# Sequence Changes in a Nanobody Against a CGCGG Family rSAM-Modified RiPP Protein

## Sequences and site

The target is a CGCGG family rSAM-modified RiPP protein from an unclassified *Natrinema*, and the sequence shown may be one domain of it. The binder is a nanobody, a single antibody domain that reaches its target mainly through three loops, CDR1 to CDR3. Residues are numbered sequentially along each chain as shown.

Target: MTQDVSGVEPVTRSQHDASWSANLEGPEHAADRDLLLEQAKDAIDATADGFHVNLVTHGDHGHPETYLWDELEAAFDGIRLEYVDRCGCGGHVTRVHVGGE

Starting binder: QVQLQESGGGLEQAGDSLRLSCAASGLTSSNRRMGWFRQAPGKEREFVAYISWSGSRIYYTNSVKGRFTISRDNAKNTVYLQMNSLKPEDTAVYYCARAVSLNDITLEEEYDYWGQGTQVTVSS

This is the structural model for those sequences.
Amino acid sequence: MTQDVSGVEPVTRSQHDASWSANLEGPEHAADRDLLLEQAKDAIDATADGFHVNLVTHGDHGHPETYLWDELEAAFDGIRLEYVDRCGCGGHVTRVHVGGE
Amino acid sequence: QVQLQESGGGLEQAGDSLRLSCAASGLTSSNRRMGWFRQAPGKEREFVAYISWSGSRIYYTNSVKGRFTISRDNAKNTVYLQMNSLKPEDTAVYYCARAVSLNDITLEEEYDYWGQGTQVTVSS
């Protein structure tokens, strides 16, 4: 059971004790970059220490380093970001390593 | 080394409000994902509330929904539990804890660091 503090629908109902991918390249994400950002943060919230999540972001917003990475690093102290590739779907893949202590 | 310290406990009357704080010290890193548990005399420790790192996910045990609110201030590395409409059944030692696993955040074994606890006593 999840209560969304921001009022934004969670990207997944599950919490993940394993590495996974979050789909942030839907039409709703193309239309609303704030939704994309909020769901990216929710995906990291749902990822346990020691694992990663691949954030697949809609290509219309350009390279995620320009609009996404600073926001994530400010919100989550100690995560590590890497750009993996542009997927065949036209989106961009950022791997977020949540890491451990 | 992460050290968690609860504060704000005390003696209250039924219907009163009380705000607990949980501050992390000894590290500069965030306390990440946090939960509140409580242990009444003679009972096992039970889950009360959970808040995720950004605050986007919040869970409560059924007996406190609508009365308790968990929140956080990441700039202060502190988590709060606002307890309204207190009942004698809320009497317990309240512990904050940091989650290490997310399989079932209501279970004690999912948490790797625990505070020493703060006593809340609610008289009728």

Structures and binding changes alike are computed here, and no measurement confirms them.

The site on the target is rich in acidic residues. D42, D45 and D49 lie along one stretch, with D17 and E101 nearby. Hydrophobic surface comes from F76 and I79, and from M1 at the chain start.

In the starting model, binder CDR1 places R32 and R33 near target D49. R32 also pairs with E101, and the R33 side chain hydrogen-bonds to the backbone of I44, D45 and T47. In CDR2, S52, S54 and S56 hydrogen-bond to D45, W53 lies over F76 and I79, and R57 pairs with D42. In CDR3, R98 pairs with E101, S101 and N103 hydrogen-bond to D17, and L102 rests on Q15 and A48. Binder E110 sits close to D17, which carries the same charge.

Each step below is tried on the template, meaning the best design at that point, and is compared with it.

## Step 1: S52->F and S56->R

The double substitution S52->F with S56->R is predicted to be strongly unfavorable for binding, and the template is unchanged. Both CDR2 serines hydrogen-bond to target D45, and S56 also reaches D42. The variant has no reliably modelled placement, so its new contacts cannot be read. Phenylalanine has no polar side-chain group to replace the serine hydroxyl at 52, which may contribute. Arginine at 56 could in principle suit the acidic surroundings, so charge does not explain its part, and the two effects are not separated.

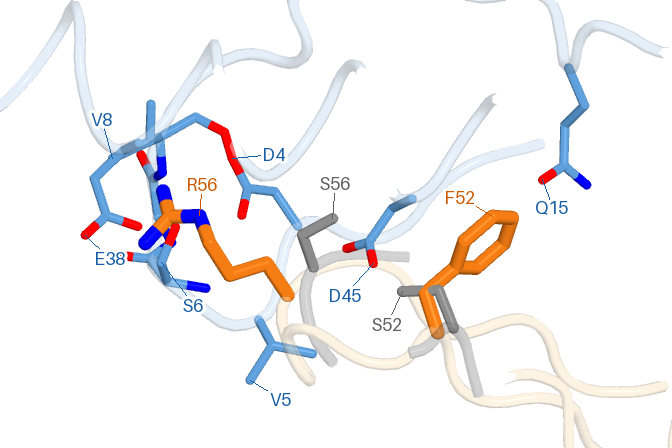
S56->R and S52->F laid onto the earlier design's pose, with old side chains gray, new ones orange, and target residues including D45, E38 and Q15 blue. Dashes in these pictures mark polar contacts in a single prediction; the text goes by what most predictions agree on, which may be fewer bonds.

## Step 2: R57->Y

The complex between the target and the R57->Y variant is predicted to bind far less tightly than the template, which stays in place. R57, in CDR2, forms a salt bridge with target D42, and its side chain hydrogen-bonds to the backbone of T12 and S14. The tyrosine variant cannot be placed with confidence. Tyrosine is neutral, so the loss of a positive charge opposite D42 is a likely contributor.

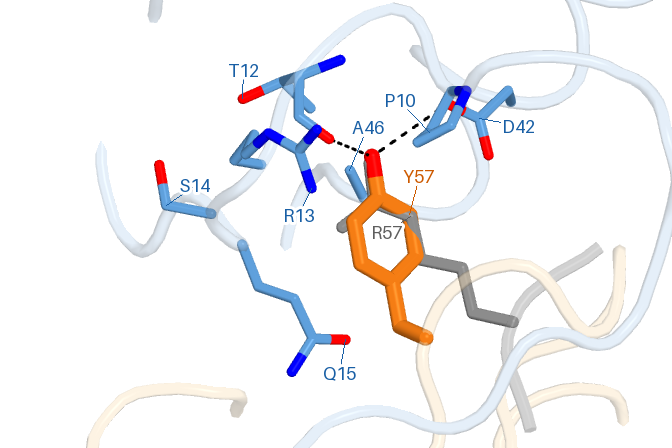
R57->Y in close-up, with target residues including T12, S14 and D42.

## Step 3: G55->A

Once G55->A is introduced, the interaction between this binder and the target is predicted to strengthen, and A55 enters the template. Position 55 lies in CDR2 at the margin of target D45, and alanine touches it no more than glycine does. The differences appear elsewhere: the R32 side chain gains a hydrogen bond to the backbone of V98 and W53 reaches I44, while R32 keeps its salt bridge with D49 but no longer lies against that residue. The added methyl group makes no clear contact of its own, so any benefit is probably indirect.

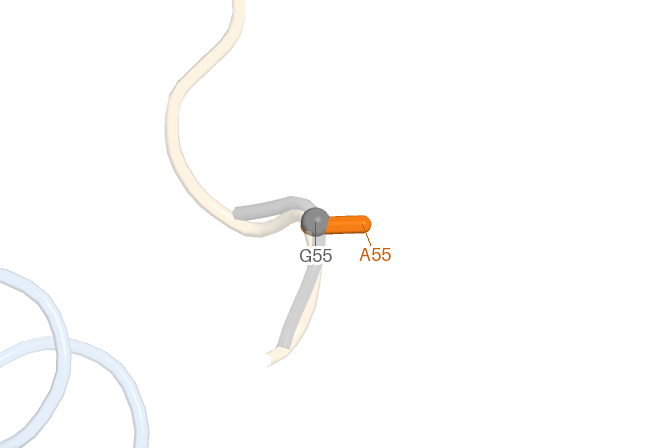
G55->A in close-up, with no target residue close enough to be drawn.

## Step 4: Y50->F and S101->K

Binding with Y50->F and S101->K is predicted to worsen sharply, and the template does not change. Y50, in CDR2, only grazes target Q15, and F50 has no lasting contact. In CDR3, S101 hydrogen-bonds to D17, whereas K101 merely skirts that residue. Opposite charges should attract here, so charge does not account for the result; the lost hydrogen bond is a more plausible factor. The share of each substitution remains unknown.

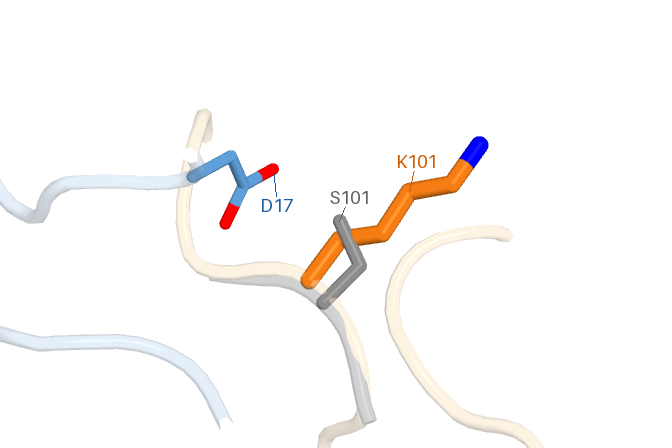
S101->K in close-up, with target residue D17.

## Step 5: W53->R and Y59->L

The variant carrying W53->R and Y59->L may well bind the target far less tightly than the template, according to the prediction, and it is not adopted. W53 covers target I44, F76 and I79 from CDR2. Y59, further along the same region, touches M1 and Q3 and hydrogen-bonds to Q3. No trustworthy arrangement emerges for the variant. Arginine lacks the broad aromatic surface of tryptophan, which probably matters over this hydrophobic patch, but the loss of Y59 could also contribute.

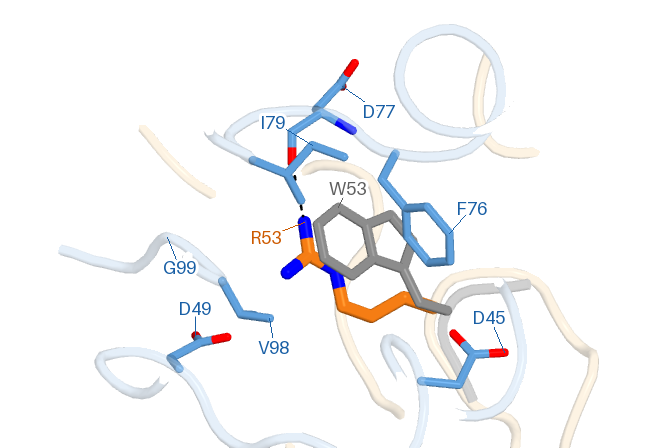
W53->R in close-up, with target residues including D45, F76 and I79.

## Step 6: N103->D, I105->L and T106->E

Should N103->D, I105->L and T106->E be made together, recognition of the target is predicted to deteriorate, and the template is retained. All three lie in CDR3. The backbone of N103 hydrogen-bonds to target D17; D103 instead comes only near R13. L105 keeps the contact that I105 makes with M1, while E106 has less contact with M1 than T106.

Hydrogen bonds also disappear elsewhere: from the R32 side chain to the backbone of V98, from the R33 side chain to the backbone of I44, and from the S56 backbone to D45. These combined losses fit the weaker prediction, but do not identify the substitution responsible.

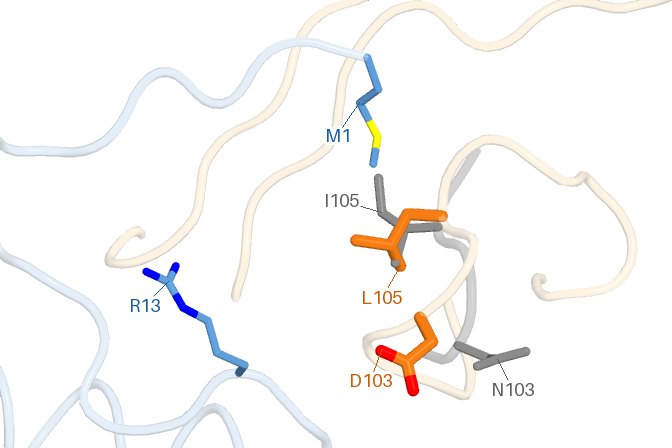
N103->D and I105->L, with the old binder laid onto the new pose and target residues M1 and R13.

## Step 7: T106->E

T106->E is predicted to be unfavorable for binding, and T106 remains in the template. This CDR3 residue lies against target M1, and glutamate does the same in the model. The substitution exchanges a small neutral side chain for a longer, negatively charged one, yet no other contact is seen to change. The contacts therefore do not explain the decline.

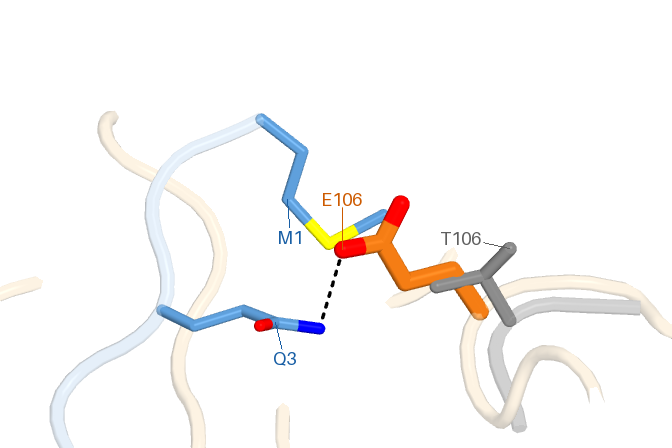
T106->E in close-up, with target residues M1 and Q3.

## Step 8: R32->H and S52->R

The complex between the target and the R32->H, S52->R variant is predicted to bind far less tightly than the template, which carries on unaltered. R32, in CDR1, forms a salt bridge with target D49, and its side chain hydrogen-bonds to the backbone of V98. S52, in CDR2, contacts and hydrogen-bonds to D45. The model leaves the variant's position uncertain. Histidine is shorter than arginine and often neutral, so weaker pairing with D49 is one possible cause; the contribution of R52 cannot be separated.

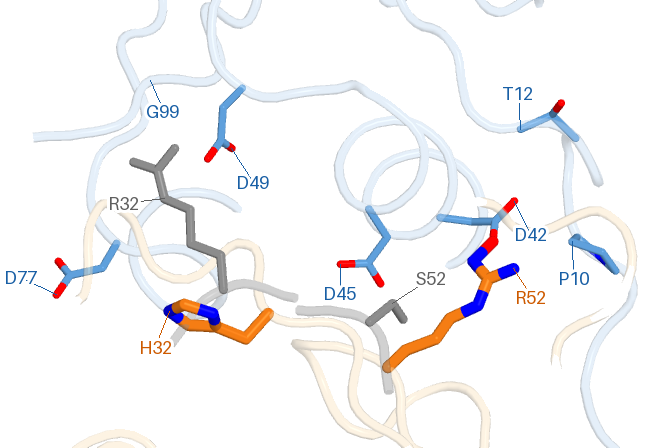
S52->R and R32->H in close-up, with target residues including D42, D45 and D49.

## Step 9: S54->T, Y59->F and I105->T

Once S54->T, Y59->F and I105->T are introduced, the interaction between this binder and the target is predicted to weaken greatly, and none of the three is kept. S54 hydrogen-bonds to target D45 through both backbone and side chain and lies beside F76. Y59 touches M1 and Q3, with a hydrogen bond to Q3, and I105 contacts M1. The new interface is not defined well enough to describe. Phenylalanine lacks the tyrosine hydroxyl and so cannot replace its side-chain hydrogen bond, a plausible loss among three untangled changes.

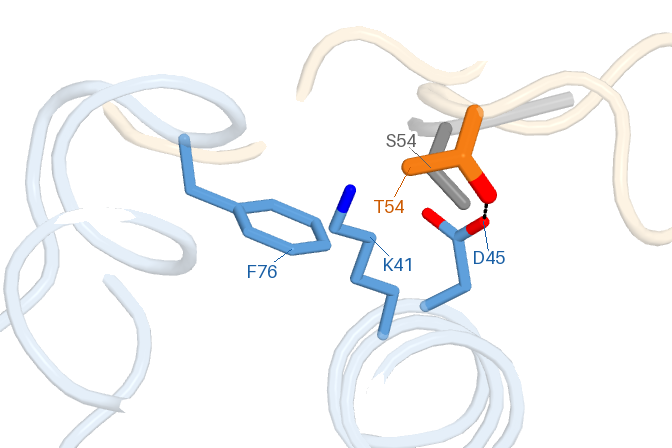
S54->T in close-up, with target residues K41, D45 and F76.

## Step 10: R33->H and A55->G

Binding with R33->H and A55->G is predicted to hold at about the template's level, and the template keeps R33 and A55. In CDR1, R33 pairs with target D49 and its side chain hydrogen-bonds to the backbone of I44, D45 and T47. H33 retains only the hydrogen bond to the D45 backbone and rests against D45. G55 remains at the edge of D45, as A55 does.

R32 loses its salt bridge with D49 and its hydrogen bond to the V98 backbone, and W53 leaves I44. In exchange, S30 hydrogen-bonds to D49, the R32 side chain to the backbone of D77, and S54 meets K41. The new contacts may offset the lost ones, although the separate effects are hidden.

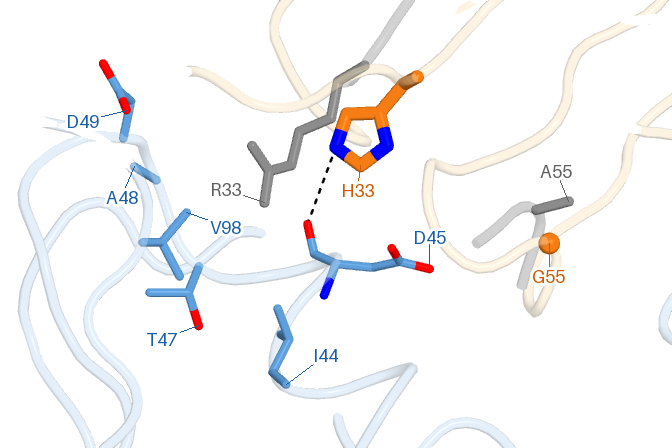
R33->H and A55->G in close-up, with target residues including I44, D45, T47 and D49.

## Step 11: I105->L

Taken alone, the I105->L variant may well bind the target far less tightly than the template, by this prediction, and I105 stays. Isoleucine rests against target M1 from CDR3, whereas leucine has no lasting target contact here. The R33 side chain also loses its hydrogen bond to the backbone of I44. Both residues are hydrophobic and similar in size, so polarity cannot explain the drop. Loss of the M1 contact is the more likely contributor.

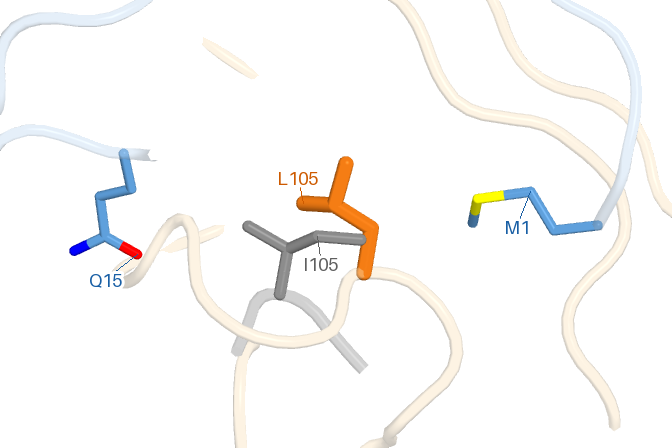
I105->L in close-up, with target residues M1 and Q15.

## Step 12: R32->S and I58->D

Should R32->S and I58->D be made, recognition of the target is predicted to deteriorate severely, and the template is not updated. R32 supplies the salt bridge to target D49 and a side-chain hydrogen bond to the V98 backbone. I58, in CDR2, is joined to D4 by a backbone-to-backbone hydrogen bond. The variant yields no dependable set of contacts. One substitution removes a positive charge and the other adds a negative one, an unfavorable shift toward an acidic site, though their shares are unresolved.

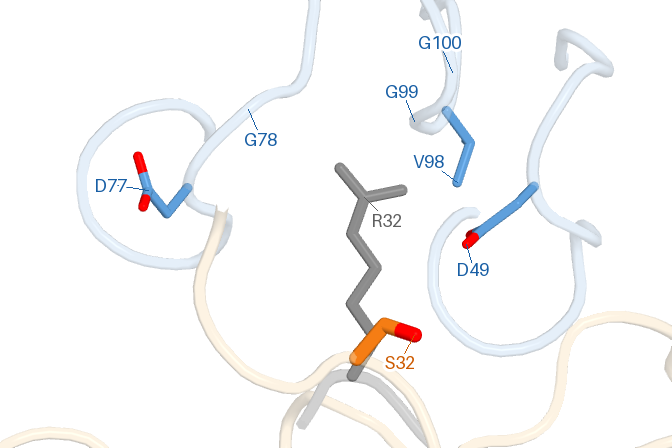
R32->S in close-up, with target residues including D49, V98 and G99.

## Step 13: N31->I, T106->E and D112->A

The combination of N31->I, T106->E and D112->A is predicted to be favorable for binding, and all three enter the template. N31 in CDR1 and D112 in CDR3 have no steady target contact before or after the change. T106 leaves its place against target M1 when it becomes glutamate.

Elsewhere, R98 gains a salt bridge with D49 and L102 reaches A46, while W53 gives up I44. The added salt bridge could help explain the gain, but it cannot be assigned to one substitution. T106->E alone is predicted to weaken binding in step 7, so its effect appears to depend on the surrounding sequence.

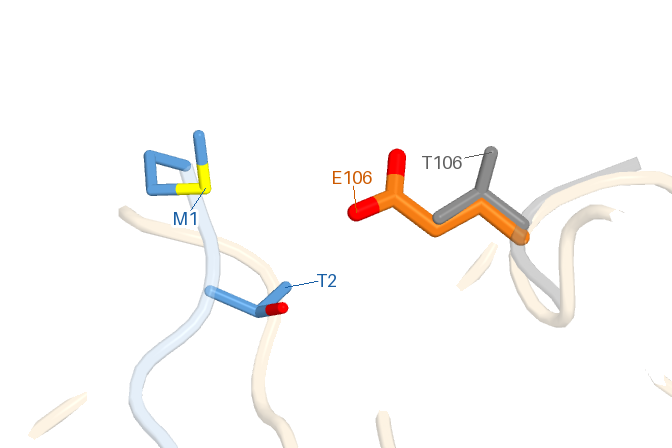
T106->E in close-up, with target residues M1 and T2.

## Step 14: N103->D

The complex between the target and the N103->D variant is predicted to bind about as tightly as the template, which retains N103. In CDR3, the backbone of residue 103 hydrogen-bonds to target D17 with either side chain. Aspartate also brings a second negative charge close to D17. The preserved hydrogen bond may compensate for that repulsion, leaving little net change.

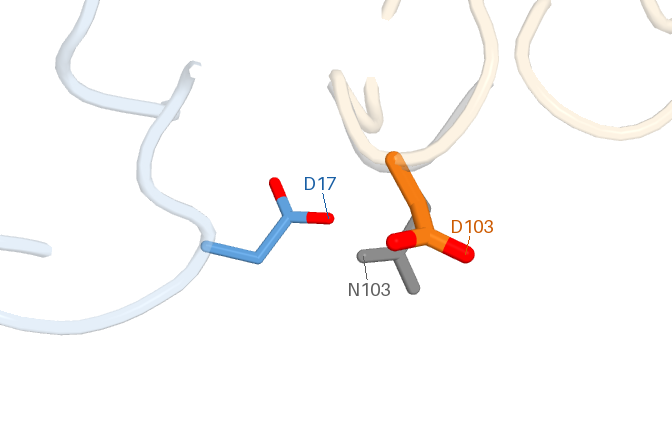
N103->D in close-up, with target residue D17.

## Step 15: R33->L and W53->Y

Once R33->L and W53->Y are introduced, the interaction between this binder and the target is predicted to weaken greatly, and the template is left as it is. R33 pairs with target D49, and its side chain hydrogen-bonds to the backbone of I44, D45 and T47. W53 lies over F76 and I79, with a backbone hydrogen bond to D45. The variant's binding arrangement is unclear. Leucine can supply neither the charge nor the side-chain hydrogen bonds of arginine, a likely contributor, although the smaller aromatic side chain at 53 may matter too.

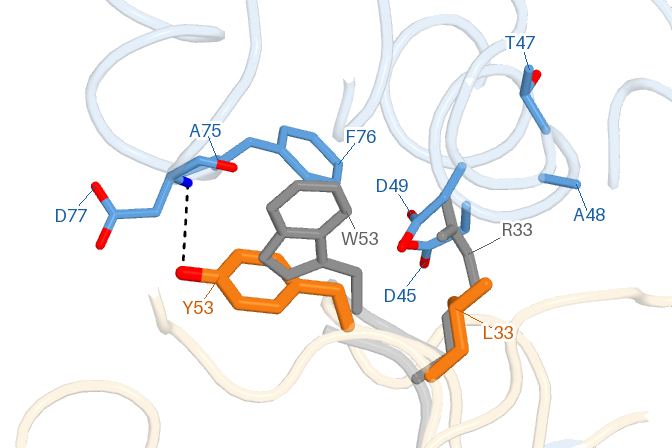
W53->Y and R33->L in close-up, with target residues including D45, T47, D49 and F76.

## Step 16: I105->L and E110->N

Binding with I105->L and E110->N is predicted to improve, and both substitutions join the template. In this context I105 only brushes target Q15, while L105 settles against M1. At position 110, also in CDR3, glutamate sits near D17 with a like charge; asparagine is neutral and makes no lasting contact.

I58 and Y60 gain backbone-to-backbone hydrogen bonds with D4 and T2 respectively, and Y59 meets M1. The N103 backbone loses its hydrogen bond to D17. Relief of charge repulsion at D17 is a reasonable partial explanation, but the pair does not show how much each substitution contributes.

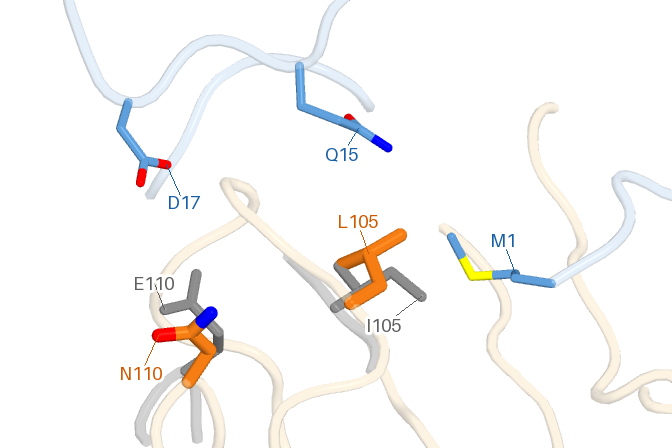
I105->L and E110->N in close-up, with target residues M1, Q15 and D17.

## Step 17: S56->R, R57->P and L105->E

The variant with S56->R, R57->P and L105->E may well bind the target far less tightly than the template, on the model's prediction, and is set aside. S56 hydrogen-bonds to target D42 and D45 through its side chain and to S6 and D45 through its backbone. R57 pairs with D42 and hydrogen-bonds through its side chain to the backbone of T12 and S14. L105 lies against M1. The new contacts cannot be assigned reliably. Proline lacks the positive charge of R57, which probably costs the pairing with D42, but the other two changes may contribute as well.

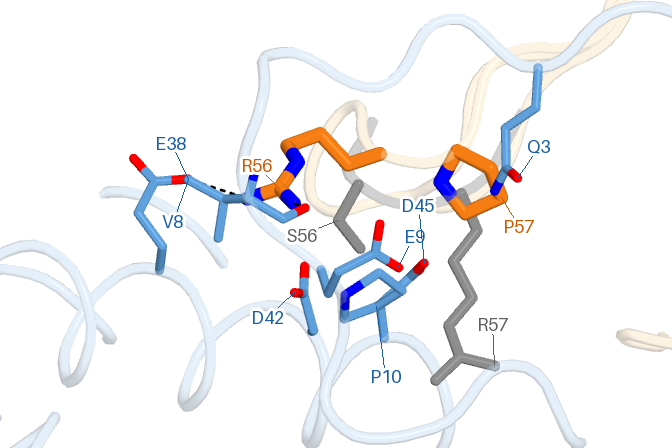
S56->R and R57->P in close-up, with target residues including D42, D45 and E38.

## Step 18: S30->I and S54->N

Should S30->I and S54->N be made, recognition of the target is predicted to continue at about the same level, and the template keeps both serines. I30, in CDR1, rests on target F76 and forms a backbone-to-backbone hydrogen bond with A75, where S30 only skims D77. N54 gives up the S54 contacts with D45 and F76 and lies at the fringe of E38 and D42.

The whole binder shifts in the model. R32 loses its contacts with D49 and V98, while V2 and L27 touch E101 and S29 touches F76. The new contacts may balance the old ones, so the result does not show that either change is harmless alone.

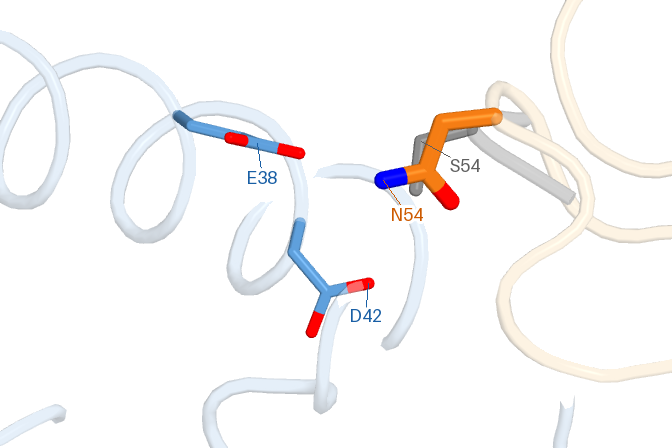
S54->N, with the old binder laid onto the new pose and target residues E38 and D42.

## Step 19: S101->T

S101->T is predicted to be strongly unfavorable for binding, and S101 stays in the template. The CDR3 serine hydrogen-bonds to target D17, while threonine has no steady contact with the target. L102 gains T47 and N103 gains Q15, but W53 loses I79, and side-chain hydrogen bonds disappear from R33 to the I44 backbone and from R57 to the S14 backbone. Threonine retains a hydroxyl but is bulkier, so limited space may be part of the reason.

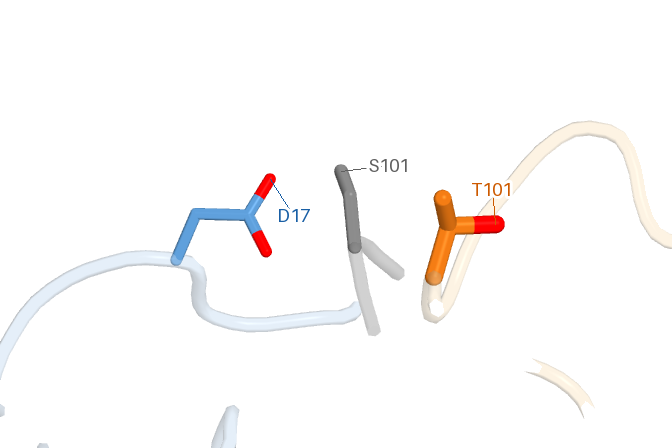
S101->T in close-up, with target residue D17.

## The best design

The best design is the template set in step 16. It carries N31->I, G55->A, I105->L, T106->E, E110->N and D112->A, and is predicted to bind far more tightly than the starting binder.

Final binder: QVQLQESGGGLEQAGDSLRLSCAASGLTSSIRRMGWFRQAPGKEREFVAYISWSASRIYYTNSVKGRFTISRDNAKNTVYLQMNSLKPEDTAVYYCARAVSLNDLELEENYAYWGQGTQVTVSS

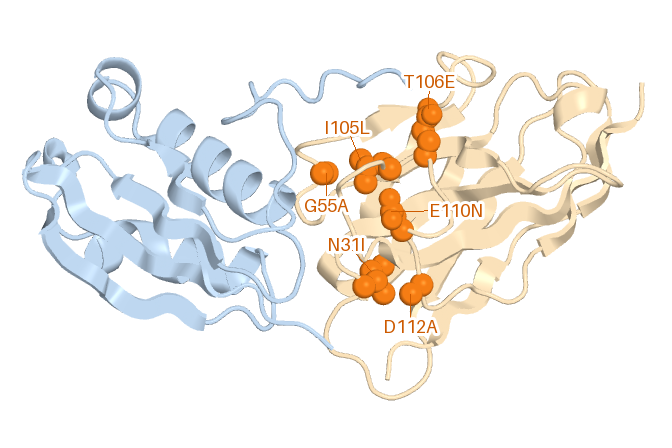
The whole final complex, with the target pale blue, the binder pale orange, and the side chains that differ from the start shown as orange spheres.

## What this target wants from a binder

The predictions favor positive charge opposite the target's acidic stretch. In the final model, R32, R33 and R98 pair with D49, and R57 pairs with D42. Every replacement tried at R32 or R57 is predicted to be costly, although only R57->Y is tested alone. R33 is less clear: histidine is tolerated in a combination that rearranges the contacts, while leucine appears in a strongly unfavorable pair.

Small polar residues suit the region around D45 and D17. S52, S54 and S56 all hydrogen-bond to D45, and the larger replacements at S52 and S56 appear only in strongly unfavorable combinations. S54 is more ambiguous, since asparagine is tolerated alongside S30->I in a shifted pose. S101 is the clearest case near D17: threonine alone is predicted to be strongly unfavorable, and lysine fares no better in a pair.

Over F76 and I79, the predictions favor keeping tryptophan at 53. Tyrosine at 59 complements the M1 to Q3 segment. Replacements at both positions fall only within unfavorable combinations, so their individual costs remain uncertain. At 105, a hydrophobic residue that actually reaches M1 seems useful, but leucine succeeds only in some sequence contexts. E106 also contacts M1 in the final model, with a side-chain hydrogen bond to its backbone, yet the same substitution is unfavorable in the earlier template.

Extra negative charge near D17 deserves caution. Removing E110 accompanies a predicted gain, although I105->L changes with it, and N103->D alone is roughly neutral. The small change G55->A is favored on its own, even without a clear new contact at that position. Overall, the predictions favor keeping the arginine and serine contacts, preserving the aromatic cover, and testing CDR3 changes in the sequence context where they will be used.